Side-chain replacements in a minibinder against a Skermanella hydrogenase expression/formation protein

We began with a minibinder of 78 residues that laid its first and third helices against a hydrogenase expression/formation protein from Skermanella. Every structure and outcome here was computed, and none was measured at the bench.

The target was: MANPVIERLIGIEGCPVVTAENVDEFLALDGMVVLFFTGDPRQRPESNDVAVVLREMSSVFPGQIRVGIVDQAAEESLKPRFGVLVVPTLVYLRQGKFVGLIPRIQDWQVYIEKTRGFLAAA

The starting binder was: PTFEDFMSLLLALIEEALDNGMSLEKFKQKFIEIFKEIVKAGATPDEKEVYRLVIKSNLGLSDKQIDKLWKDVEAAAN

A model of the two together, with the target as the first chain:
Amino acid sequence: MANPVIERLIGIEGCPVVTAENVDEFLALDGMVVLFFTGDPRQRPESNDVAVVLREMSSVFPGQIRVGIVDQAAEESLKPRFGVLVVPTLVYLRQGKFVGLIPRIQDWQVYIEKTRGFLAAA
Amino acid sequence: PTFEDFMSLLLALIEEALDNGMSLEKFKQKFIEIFKEIVKAGATPDEKEVYRLVIKSNLGLSDKQIDKLWKDVEAAAN
């Protein structure tokens, strides 16, 4: 069975699935974009916690970020491009330009503070 | 070597540093050996900023420490 929290990001929240073929189109979207490298959520349950954080971040930063879920088949090829060592990881970009990343599950406050900082720096 | 080649080497170094408890001094030595070749390849400021952010996010080095690393890379390349 698929991961229900990540499935809800895609199906209900409308987050696109990012592949090697469409990643440049995703990066070209206006504003801040976030690539969510999940790993295999069955083996990485902390990716569900990050998915919950992303869903809640729409309340804190309404309309300010767009989340794309990196397709598992594309993860290994995209990791060196975006500097991803571990999963789960969130990578922040604006207008195709790398802004920063948050590796591993973190406390809620860390996500809020770093996201606020990335939005201010961009 | 390309940006992704250098990034792959950096990520492998960071993984080794985290797995083995590498001292900052040893990390700096290995970083300089890898990245002295980048001066010749001509990394852009944007590419250098990505490397910086990856190092900060995984290892927690300060901007001042990373600035020093780049100065040492440039010195080693000359």

On the binder's first helix, Glu4, Met7, Leu11, Ile14 and Glu15 lay along the target from helical Pro80 and Arg81 into the loop of Gly83, Val84 and Leu85. On its third helix, Asp46 formed a salt bridge with target Lys97, Val50 and Leu53 rested on Phe98, and Val54 touched Gly83. Binder Ser57 met target Leu101 and Pro103, hydrogen bonding to the Leu101 backbone. This design was our first reference, meaning the best design so far.

In the first trial, variant Leu11→Lys behaved as a severely compromised binder in the prediction. Leucine had covered target Gly83, Val84 and Leu85, whereas lysine kept only Leu85, and binder Glu15 lost its contact there. The loop probably needed a branched, nonpolar partner.

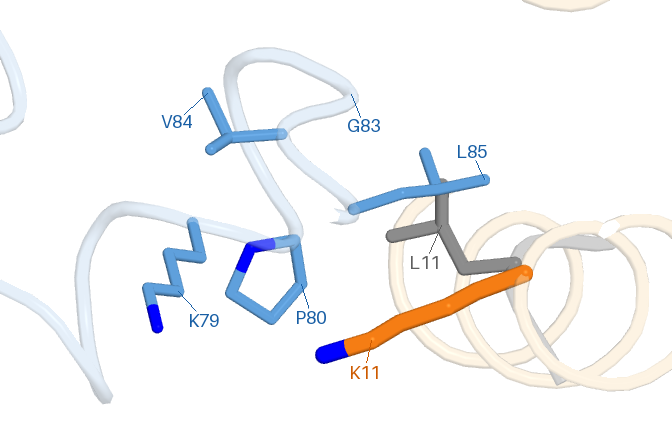
Leu11→Lys is shown near target Gly83, Val84 and Leu85, with the old side chain gray, the new one orange and target residues blue. Dashes in these pictures mark polar contacts in a single prediction; some don't hold up in repeat predictions, and the text doesn't count them.

What Glu4→His produced was weaker predicted binding. Glutamate had lain against target Pro80 and Arg81, but histidine reached only the proline. A negative charge may have suited the neighboring arginine, even without a salt bridge.

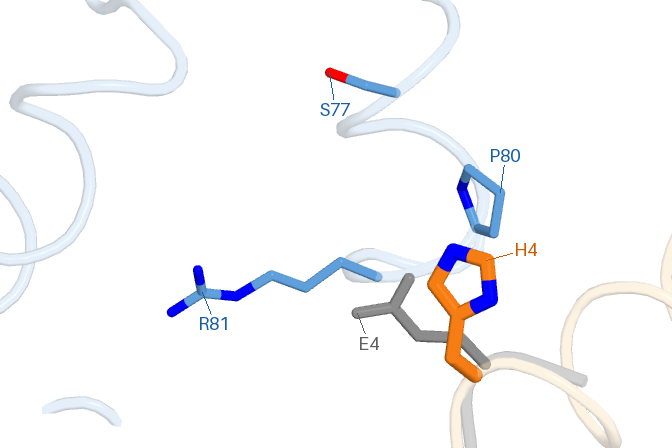
Glu4→His is shown with target Ser77, Pro80 and Arg81.

The Asn58→Phe variant was predicted to bind the target better. On the third helix, asparagine had only grazed target Leu85 and Pro103, while the ring settled against both and added Val84 and Leu101. Filling this nonpolar patch between loop and strand apparently outweighed binder Val54 parting from target Gly83. This became the reference.

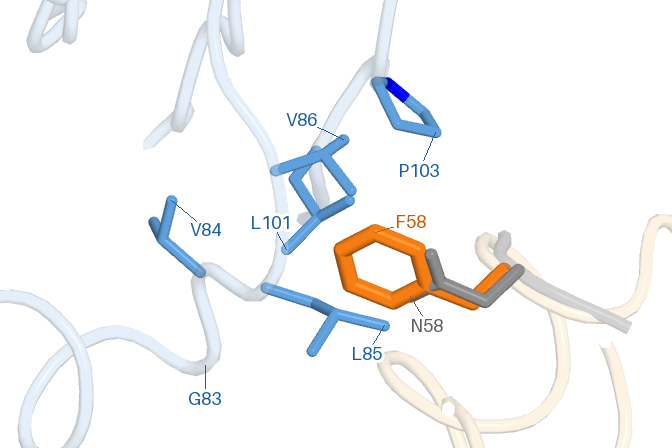
Asn58→Phe is shown among target Val84, Leu85, Leu101 and Pro103.

Variant Ser57→Asp + Gly60→Glu was modelled as an improved binder. Aspartate kept serine's packing and backbone hydrogen bond at target Leu101, and loop position 60 had no lasting contact before or after. Binder Leu53 gained target Val99, while binder Asp46 lost its salt bridge. These contacts did not explain the gain, and neither replacement could be credited alone. We carried both forward.

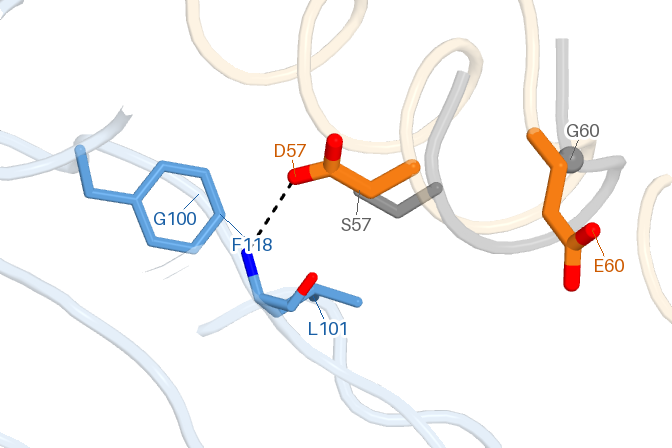
Ser57→Asp + Gly60→Glu is shown with target Gly100, Leu101 and Phe118.

What Glu15→Trp + Asp46→Leu produced was far weaker computed binding. In the reference, Glu15 had rested on target Leu85 and Asp46 had brushed Lys97. The variant could not be placed reliably, so we had no new contacts to read. Trading two acids for hydrophobic groups may have upset fit or charge balance, but the blame could not be divided.

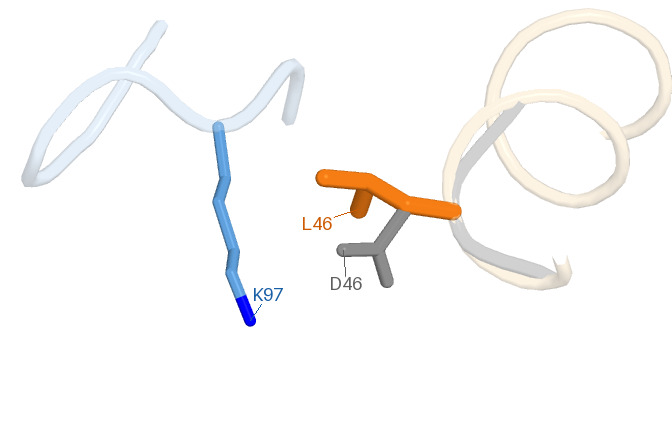
Asp46→Leu is shown near target Lys97, with the variant laid onto the earlier design's pose.

The Phe58→His variant bound the target better in the prediction. Histidine kept target Leu85 and Leu101, gave up Pro103, and hydrogen bonded to the Gly83 backbone. Binder Val54 returned to target Gly83, while binder Leu53 left Val99. Phenylalanine's ring has no polar group to offer a backbone, so the likely advantage was packing and bonding with one side chain. This became the reference.

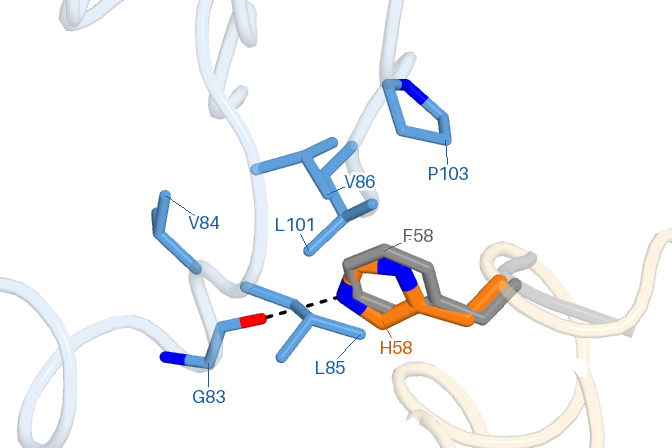
Phe58→His is shown among target Gly83, Leu85, Leu101 and Pro103.

Variant Asn78→Gln was computed to be equivalent to the reference and was not kept. Neither amide, at the very end of the binder, made steady contact with the target.

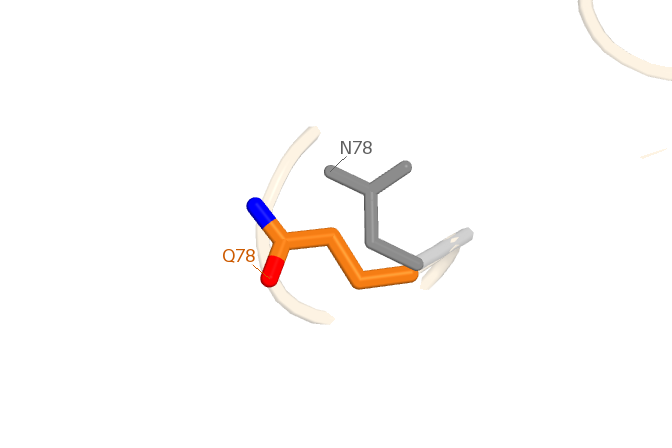
Asn78→Gln is shown with no target residue close enough to draw.

What Gly21→Asn + Val50→Gln produced was essentially unaltered predicted binding. Loop position 21 stayed out of the interface. Glutamine at 50 kept valine's contact with target Phe98 and added a hydrogen bond to the Arg81 backbone. A polar group must shed water to make such a bond, which may have cancelled the benefit. The reference stood.

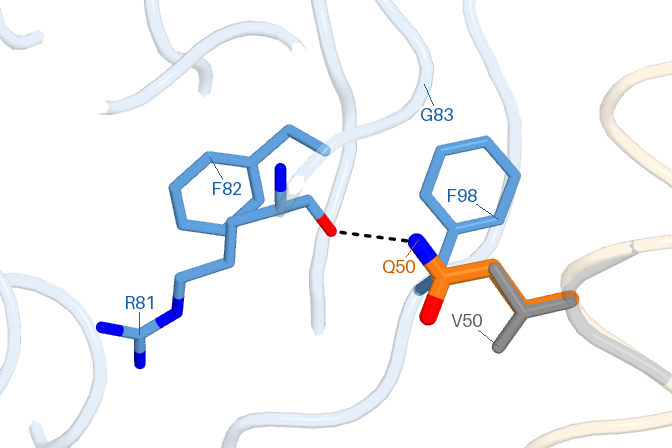
Val50→Gln is shown with target Arg81, Phe82, Gly83 and Phe98.

The Asp57→Asn + His58→Gln variant was expected to bind about as well as the reference, which we retained. The backbone hydrogen bonds to target Leu101 and Gly83 survived, although position 58 let go of Leu85. Amides could evidently do the same jobs, suggesting that the charge at 57 was dispensable.

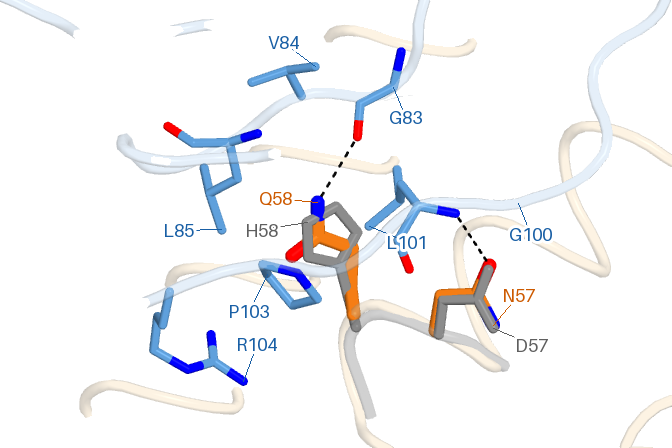
Asp57→Asn + His58→Gln is shown with target Gly83, Leu85 and Leu101.

Variant Asp57→Trp behaved as the reference's equal in the prediction and was set aside. Tryptophan lost the hydrogen bond to target Leu101 but still lay against that residue and extended to Lys114 and Phe118. Binder Glu60 also gained a salt bridge with Lys114. The new contacts plausibly made up for the missing bond.

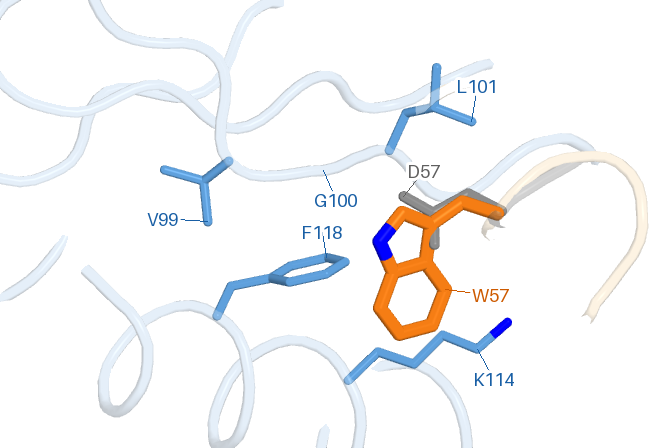
Asp57→Trp is shown with target Leu101, Lys114 and Phe118.

What His58→Gln produced alone was much the same modelled binding, so histidine stayed. Glutamine again lost target Leu85 while keeping Leu101 and the bond to Gly83. That bond seemed more important than broad packing, and the original asparagine, one carbon shorter, may have been unable to reach it.

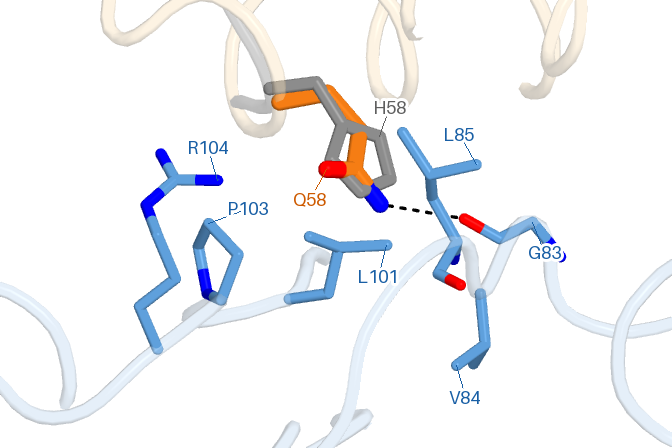
His58→Gln is shown with target Gly83, Leu85 and Leu101.

The Val54→His + Asp57→Trp variant was predicted to bind the target worse. Histidine kept valine's contacts with target Gly83 and Phe98 and added a hydrogen bond to the Phe82 backbone, but binder His58 lost target Leu85. Tryptophan again exchanged a hydrogen bond for wider packing, now including target Gly100. Since it had been neutral alone, suspicion fell on the larger residue at 54, or on the two together.

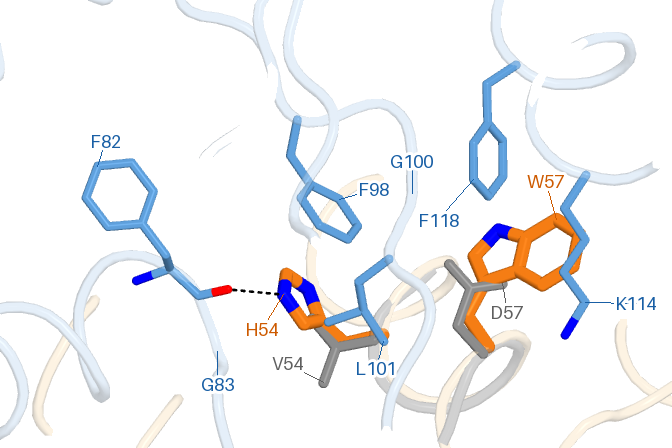
Val54→His + Asp57→Trp is shown with target Phe82, Gly83, Phe98, Leu101 and Phe118.

Variant Val54→Arg was modelled as a badly compromised binder. Arginine held target Phe98 but lost Gly83. The effect spread to the binder's first helix, where Glu4 left target Pro80 and Arg81, and Met7 left Pro80. A long, charged side chain probably could not fit where valine had sat without shifting the binder.

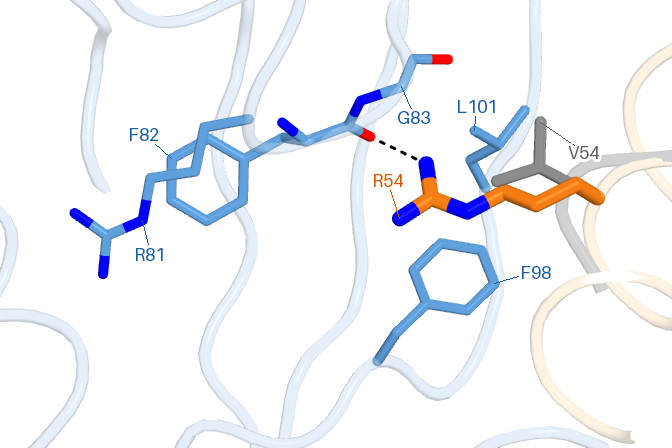
Val54→Arg is shown with target Arg81, Gly83 and Phe98.

What Val50→Gln + Leu69→Phe produced was no real change in computed binding, and neither was kept. Position 69, on the fourth helix, engaged the target with neither side chain. Gln50 once more stayed on target Phe98 and bonded to the Arg81 backbone, with no evident reward.

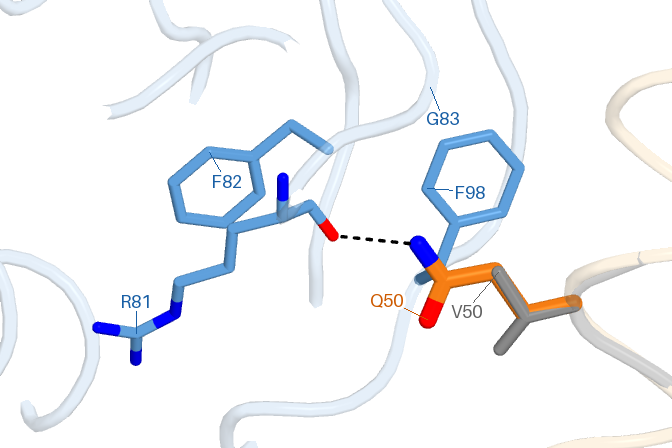
Val50→Gln is shown beside target Arg81 and Phe98.

The Met7→Tyr + Glu15→Ala variant bound far worse in the prediction. Methionine had spanned target Pro80 and Gly83, whereas tyrosine bonded to the Gly83 backbone and lost Pro80. Alanine still touched target Leu85, but binder Glu4 lost Pro80 and Arg81, and binder Leu11 lost Val84. The rigid ring may have unseated the first helix, although removing the glutamate could also have contributed.

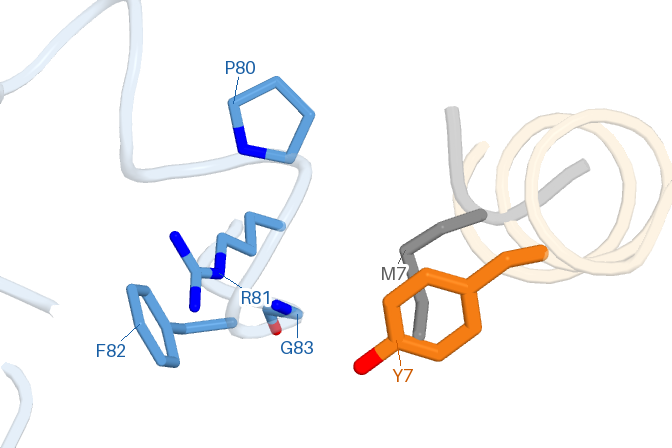
Met7→Tyr is shown with target Pro80, Arg81, Phe82 and Gly83.

Variant Phe3→Arg + Leu53→Thr came out as a compromised binder in the computation. On the first helix, Phe3 had skimmed target Pro80 and Arg81, and arginine found no steady partner. Threonine stayed on target Phe98, while binder Val54 lost Gly83 and binder Glu60 gained a hydrogen bond to target Gln106. Poorer nonpolar cover for Phe98, or positive charge near Arg81, might have been responsible.

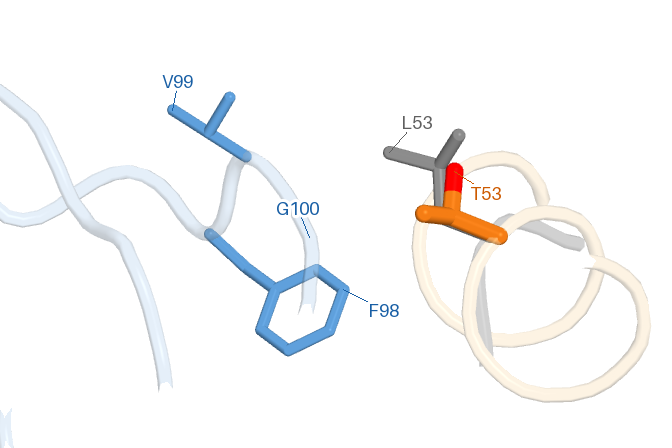
Leu53→Thr is shown with target Phe98, Val99 and Gly100.

The best design overall therefore carried Ser57→Asp + Asn58→His + Gly60→Glu. It was predicted to bind far better than the start, with a confidently modelled interface. Its final structure showed salt bridges from binder Asp46 to target Lys97 and from binder Glu60 to target Arg104, though neither had been constant across the trials.

Its sequence was: PTFEDFMSLLLALIEEALDNGMSLEKFKQKFIEIFKEIVKAGATPDEKEVYRLVIKDHLELSDKQIDKLWKDVEAAAN

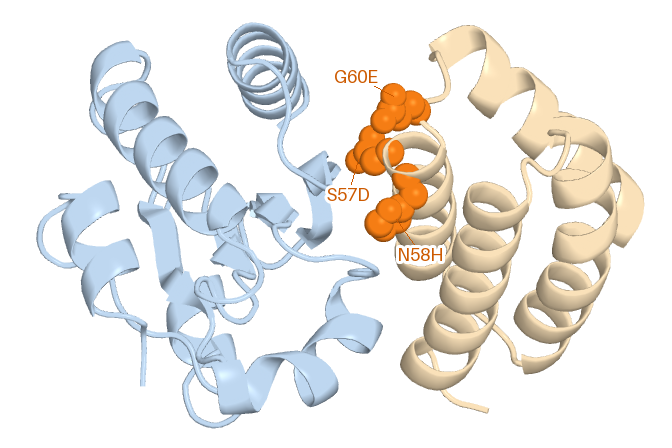
The whole final complex is shown with the target pale blue, the binder pale orange and the side chains that differ from the start as orange spheres.

So what did this target want from a binder? Along the first helix, the predictions favored glutamate at 4 beside target Arg81 and leucine at 11 against the Gly83 to Leu85 loop, with Met7 and Glu15 retained on less direct evidence. Along the third, they favored compact valine at 54 and, tentatively, leucine at 53 on target Phe98. At 58 they preferred histidine or glutamine, able to touch target Leu101 while bonding to the Gly83 backbone.

Binder position 50 accepted valine or glutamine, and 57 accepted aspartate, asparagine or tryptophan, each tested alongside Glu60. The predictions argued against positive charge at 11 and large polar residues at 54, and against gaining a hydrogen bond at the price of the packing that held both helices on the target.